# Tuning a nanobody against a RelE/StbE family toxin

The target was an addiction module toxin of the RelE/StbE family from Pseudomonadota, or possibly one domain of it.

Target sequence: MIVVWLQDALDDLDRNIDYIAERNPSAAVDQDELITDQVSAHANFPEMGRTGRMKTTRELVIQGTAFIAVYRVKKRYKIVEVIRLLHGNQQWP

Starting nanobody: QVQLVESGGGLVQAGGSLRLSCAASGSVSYIKLMGWYRQAPGKQRDFLAVITRNGVASYADSVKGRFTISRDNAKNTAYLQMNSLKVEDTAVYYCAARLLLYGGRSYWGQGTQVTVSS

All structures and binding outcomes here were predicted by computation, and none was measured.

## The loop contacts at target Trp5, Asp14 and Asp18

The first step made the change L100Y in the nanobody's CDR3 (numbered sequentially along the chain), and predicted affinity decreased sharply. Leu100 had rested against target Trp5. With tyrosine there, the complex could not be modelled reliably, so there were no new contacts to inspect. A rigid aromatic ring may have fitted this spot less easily than a more flexible side chain.

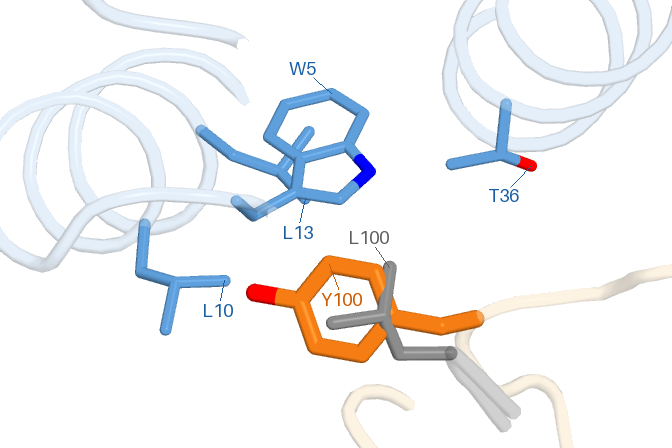
L100Y laid onto the earlier pose, with the old side chain in gray, the new one in orange, and target Trp5, Leu10, Leu13 and Thr36 in blue. These views use one predicted model apiece and draw its polar contacts as dashes; the discussion ignores those that don't recur across predictions.

The next step returned to the starting design and combined T52A and N54R in CDR2 with L100D. It ranked far worse. Binder Thr52 and Asn54 had both hydrogen-bonded to target Asp18, and Thr52 had also touched target Ile17. Alanine has no hydroxyl, arginine is much longer than asparagine, and aspartate is a poor partner for a tryptophan ring. Any of these could have mattered, but no dependable pose emerged.

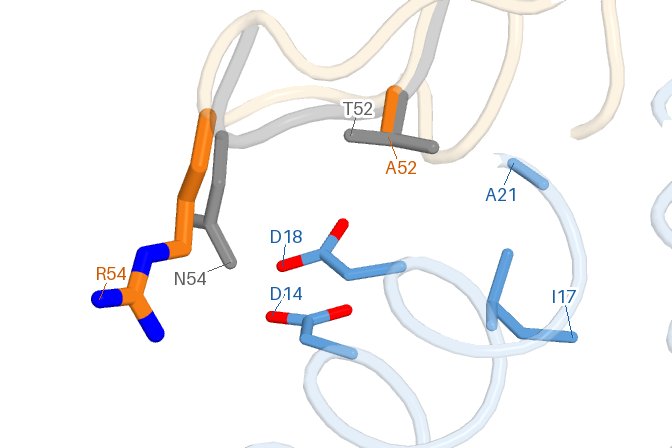
T52A and N54R laid onto the earlier pose, near target Asp14, Ile17, Asp18 and Ala21.

With Y30F alone, in CDR1, predicted affinity was far lower. Binder Tyr30 had lain against target Leu10 and hydrogen-bonded to target Asp14. The variant could not be placed with confidence. Since phenylalanine lacks only the hydroxyl, the result suggested that a polar partner for Asp14 was important.

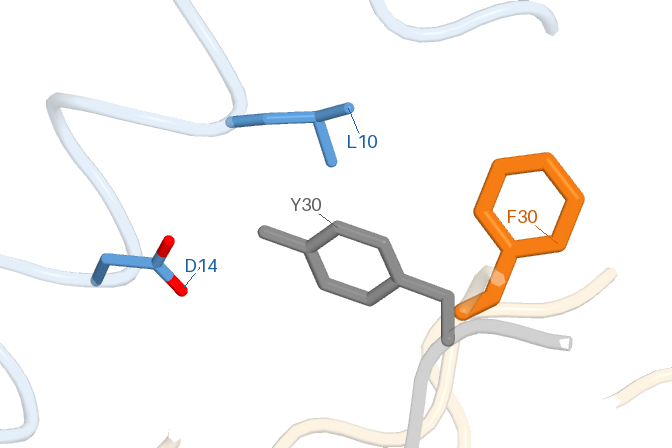
Y30F beside target Leu10 and Asp14.

Three CDR3 changes, L100N, G103N and G104S, gave a design that was far inferior by the score. The two glycines had only grazed the target around Thr36 and Asp37, and the variant's binding mode was uncertain. Replacing glycines restricts the shapes a loop can take, while asparagine offers target Trp5 less nonpolar surface than leucine. This step could not separate those effects.

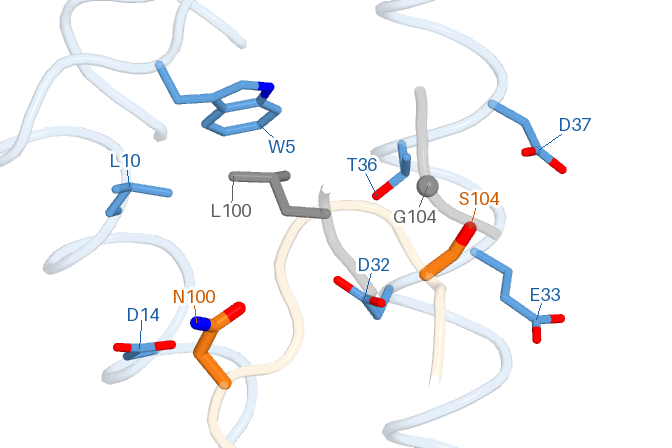
G104S and L100N, with target residues including Trp5, Leu10, Thr36 and Asp37.

## The helical surface around target Ile17 and Val29

Y30F was then combined with L33Y and T52V, and predicted affinity decreased steeply. Leu33, in CDR1, had nestled against target Ile17, Val29 and Asp32. Tyrosine added bulk there, while valine at binder position 52 kept threonine's shape but lacked its hydroxyl for target Asp18. No trustworthy pose resulted. Because Y30F had been very costly alone, little could be concluded about the other two changes.

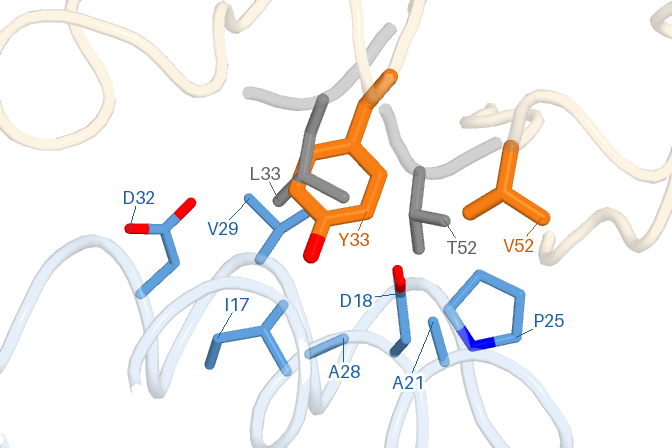
L33Y and T52V among target Ile17, Asp18, Ala21, Val29 and Asp32.

The pair Y30S and T52F ranked far worse than the starting design. Serine removed the ring that had met target Leu10, and phenylalanine put a large nonpolar group where threonine had hydrogen-bonded to target Asp18. Both were plausible costs, although the model was too uncertain to confirm either.

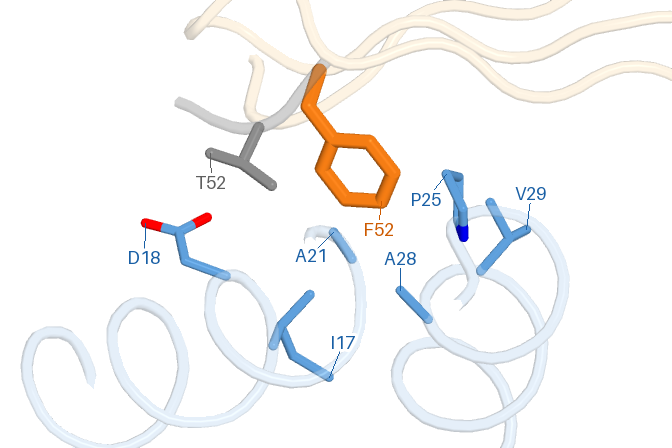
T52F with nearby target residues, including Ile17, Asp18 and Ala21.

L33F on its own left predicted affinity much lower. Phenylalanine kept leucine's contacts with target Ile17, Val29 and Asp32 and also reached Ala28. Elsewhere, however, binder Val50 lost touch with target Pro25, and binder Thr52 with target Ile17. The larger ring may have disturbed the seating of the neighbouring CDR2, so that a local gain in contact came with a poorer overall fit.

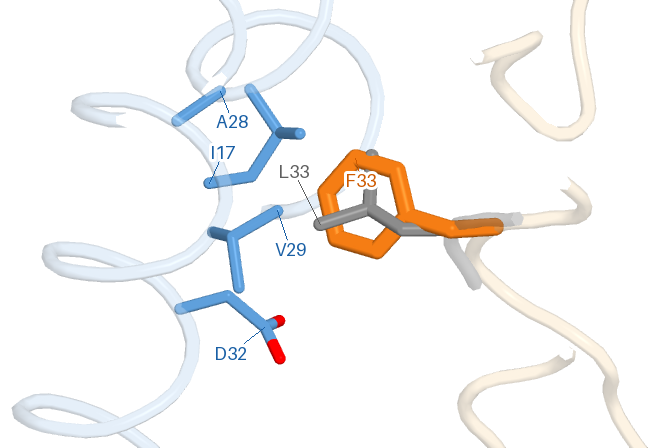
L33F against target Ile17, Ala28, Val29 and Asp32.

## CDR2 and the target stretch from Ala21 to Pro25

S58R in CDR2, together with L100M, was far inferior by the score, so the starting design remained the best design so far. Binder Ser58 had hydrogen-bonded to the backbone of target Ala21 and sat against target Pro25. Arginine may have been too large for such close quarters. The variant had no reliable pose, however, and the methionine could also have contributed.

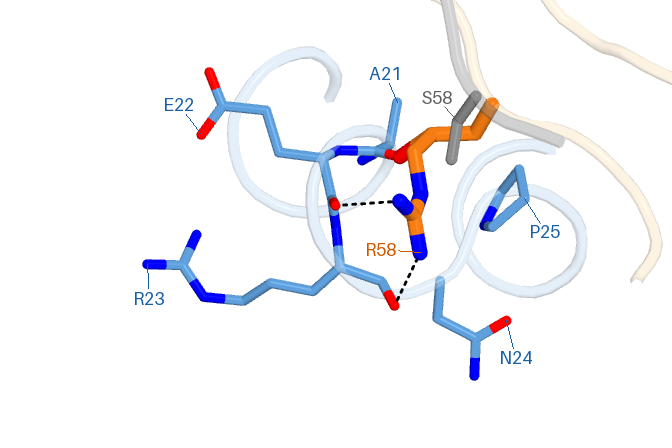
S58R beside the target segment from Ala21 to Pro25.

The following step made Y59E in CDR2, and predicted affinity increased. Both tyrosine and glutamate only brushed target Pro25. Binder Val50 gained a contact with target Val29, while binder Thr52 lost its contact with target Ile17. This hinted at a small shift in seating, but the contacts did not clearly explain the gain. The variant became the best design so far.

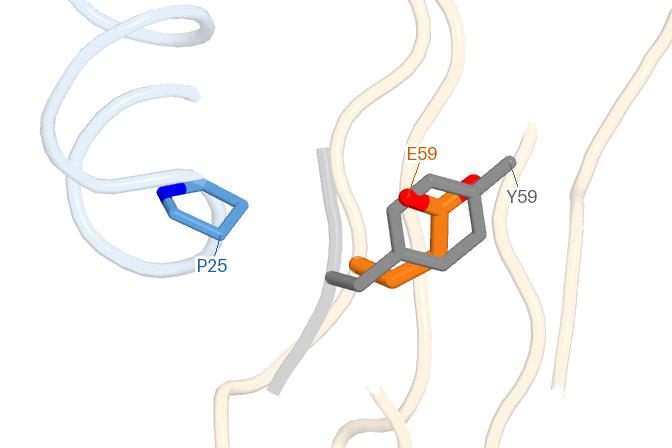
Y59E near target Pro25.

On that background, V56Y in CDR2 ranked far worse. Valine had touched target Asp18 and Glu22, whereas tyrosine touched Ala21 and Glu22. Binder Asn54 no longer packed against target Asp18, and the more distant binder Tyr30 lost both target Leu10 and its hydrogen bond to Asp14. The bulky ring seemed to have displaced the nanobody enough to affect another loop.

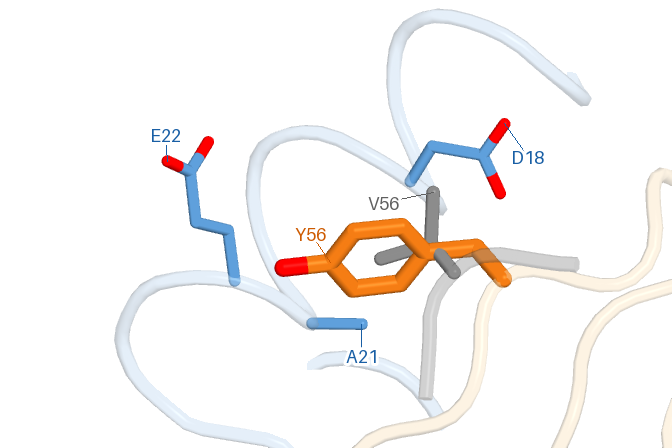
V56Y with target Asp18, Ala21 and Glu22.

## The acidic patch at target Asp32 and Glu33

When V56A was paired with R98N in CDR3, predicted affinity decreased greatly. In the best design so far, Arg98 had formed salt bridges with target Asp32 and Glu33 and a hydrogen bond with target Thr36. Short, neutral asparagine cannot make salt bridges, which was a likely cost. Still, no convincing complex was predicted, and trimming binder Val56 may have played a part.

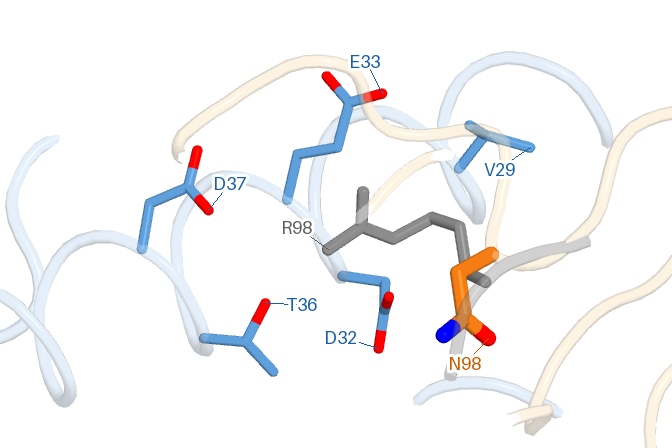
R98N laid onto the earlier pose, near target Val29, Asp32, Glu33, Thr36 and Asp37.

K32Q in CDR1 and G103Y in CDR3 together left predicted affinity about level. Binder Lys32 had touched target Leu13 and formed a salt bridge with target Asp32, whereas glutamine made just a hydrogen bond to Asp32. Binder Tyr103 only skimmed target Ser40. Elsewhere, binder Leu100 and Tyr102 gained contacts with target Thr36 and Ile2, respectively, and the backbone of binder Gly104 hydrogen-bonded to target Ser40. Either the lysine's charge mattered little or these gains offset its loss. Neither change was kept.

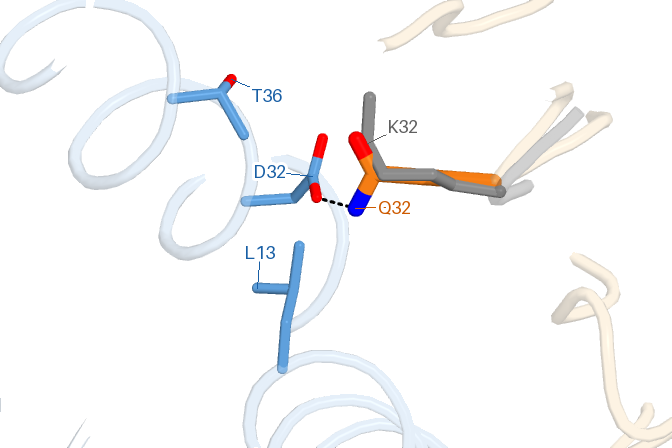
K32Q with target Leu13, Asp32 and Thr36.

## The edges of the site near target Pro25 and Leu10

S58G and E59D in CDR2, with Y102G in CDR3, proved superior by the score. Glycine gave up serine's hydrogen bond to target Ala21 and made only glancing contact there and at Pro25. Binder Asp59 remained marginal, and position 102 had no lasting target contact before or after. A salt bridge between binder Arg53 and target Asp14 also disappeared. The contacts therefore did not account for the improvement, which may have involved loop shape. All three changes were carried forward.

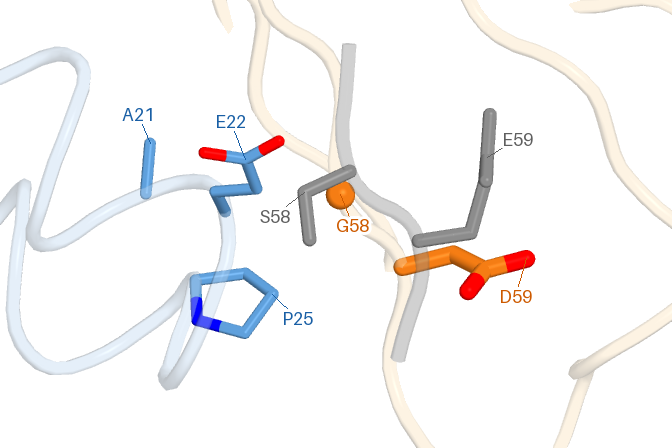
S58G and E59D near target Ala21, Glu22 and Pro25.

L100R came next and ranked about the same as the best design so far. Leucine had by now been touching target Trp5 and Leu10. Arginine kept Leu10, gave up Trp5 and formed a salt bridge with target Asp14. Binder Arg53 also paired with Asp14 and binder Val56 reached target Ala21, while binder Tyr30 lost its hold on Leu10 and Asp14. The arginines appeared to take over the tyrosine's role, trading one set of contacts for another. Leu100 was retained.

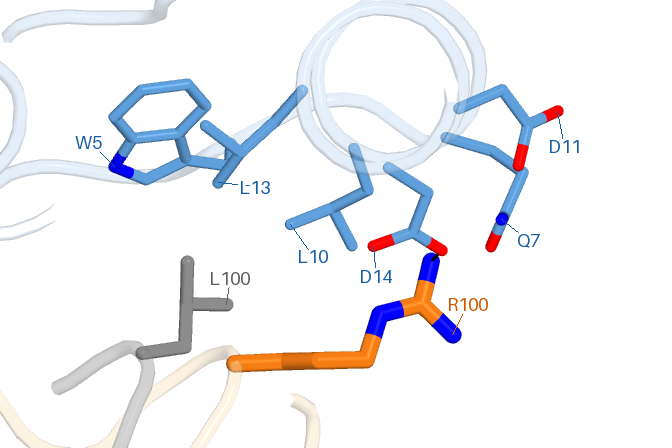
L100R among target residues including Trp5, Leu10 and Asp14.

## CDR1 and CDR3 along target Val29 to Thr36

With K32T in CDR1 and S106P in CDR3, predicted affinity was higher. Threonine replaced lysine's salt bridge to target Asp32 with a hydrogen bond and no longer reached target Leu13. Binder Arg98 moved its salt bridge from target Asp32 to Glu33 and settled against target Val29. Binder Leu101 gained target Val3, while binder Leu33 lost target Ile17. Neither residue at position 106 made steady contact with the target, though proline may have stiffened the loop. Neither change could be credited alone, and both entered the best design so far.

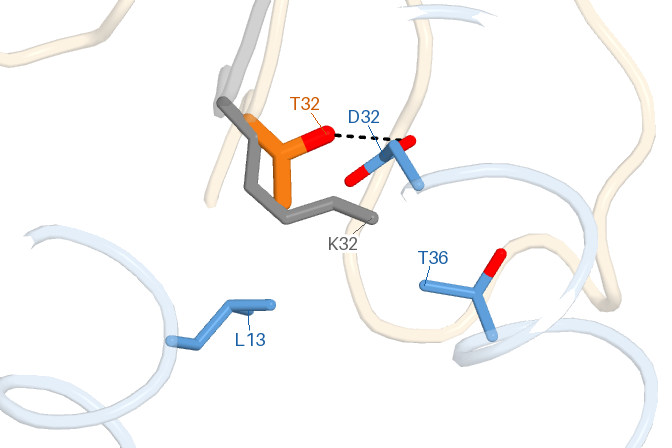
K32T beside target Leu13, Asp32 and Thr36.

The single change L33R was far inferior by the score. Arginine formed a salt bridge with target Asp32 but lost leucine's contact with target Val29. Binder Arg53 gained a salt bridge to target Asp14, and binder Arg98 gained polar links to target Thr36 and Asp37. Meanwhile, Arg98 left target Val29 and binder Leu101 left target Val3. The added charge pairs apparently did not repay the lost nonpolar packing, perhaps because charged groups must shed water to meet.

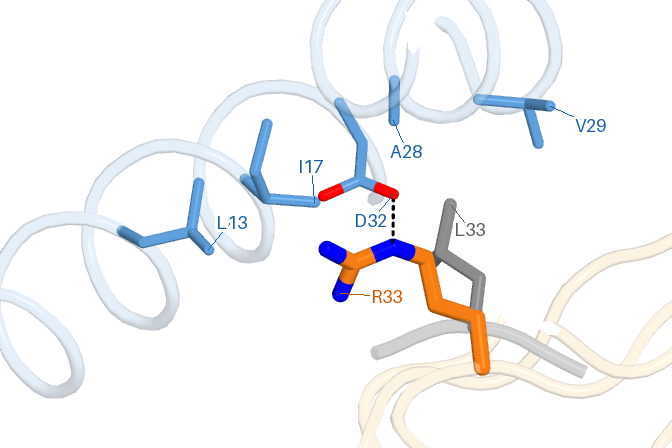
L33R with target Leu13, Ile17, Ala28, Val29 and Asp32.

A step combining L33G, R53Y and L99N, one change in each CDR, decreased predicted affinity markedly. Binder Arg53 and Leu99 had made only faint contact with target Asp14 and Thr36, respectively, while Leu33 had pressed against target Val29 and Asp32. A gap left by glycine was a plausible cause, but with three changes and no credible pose this remained an inference.

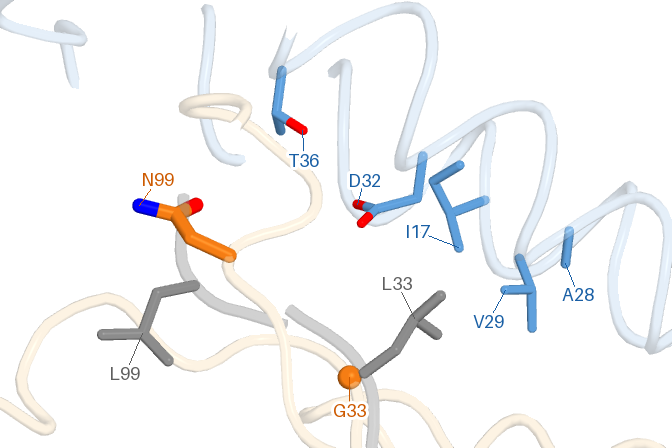
L33G and L99N laid onto the earlier pose, near target Ile17, Ala28, Val29, Asp32 and Thr36.

## The interface as a whole

The best design overall carried K32T, S58G, Y59D (by way of Y59E), Y102G and S106P. It ranked far better than the starting nanobody, and its interface was predicted with confidence.

Final nanobody: QVQLVESGGGLVQAGGSLRLSCAASGSVSYITLMGWYRQAPGKQRDFLAVITRNGVAGDADSVKGRFTISRDNAKNTAYLQMNSLKVEDTAVYYCAARLLLGGGRPYWGQGTQVTVSS

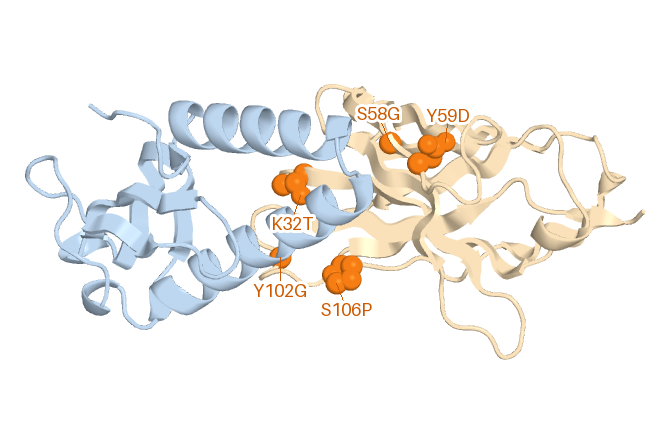
The final complex, with the target in pale blue, the binder in pale orange and the side chains that differ from the start as orange spheres.

The predictions favored a binder that covered the target's nonpolar patches with snugly fitting side chains. Binder Leu33 met target Val29, Val50 and framework Phe47 met target Pro25, and Val56 lay against target Asp18, Ala21 and Glu22. In CDR3, Leu100 covered target Trp5 and Leu10, and Leu101 reached target Val3.

They also favored polar partners for the target's acidic residues: binder Tyr30 for Asp14, Thr52 and Asn54 for Asp18, and Arg98 for Glu33 or Asp32. At binder position 32, a neutral hydrogen-bonding side chain sufficed in the combinations tried. An acidic residue was preferred to tyrosine at position 59, while Gly58, Gly102 and Pro106 were supported only as parts of combined changes.

The clearest things to avoid, by these predictions, were phenylalanine or arginine at binder position 33, tyrosine at 56 or 100, and removal of the Tyr30 hydroxyl. Arginine was tolerated at 100 but brought no gain. Overall, the models favored keeping the compact nonpolar contacts and the partners of target Asp14 and Asp18, while adjusting the loop residues around them.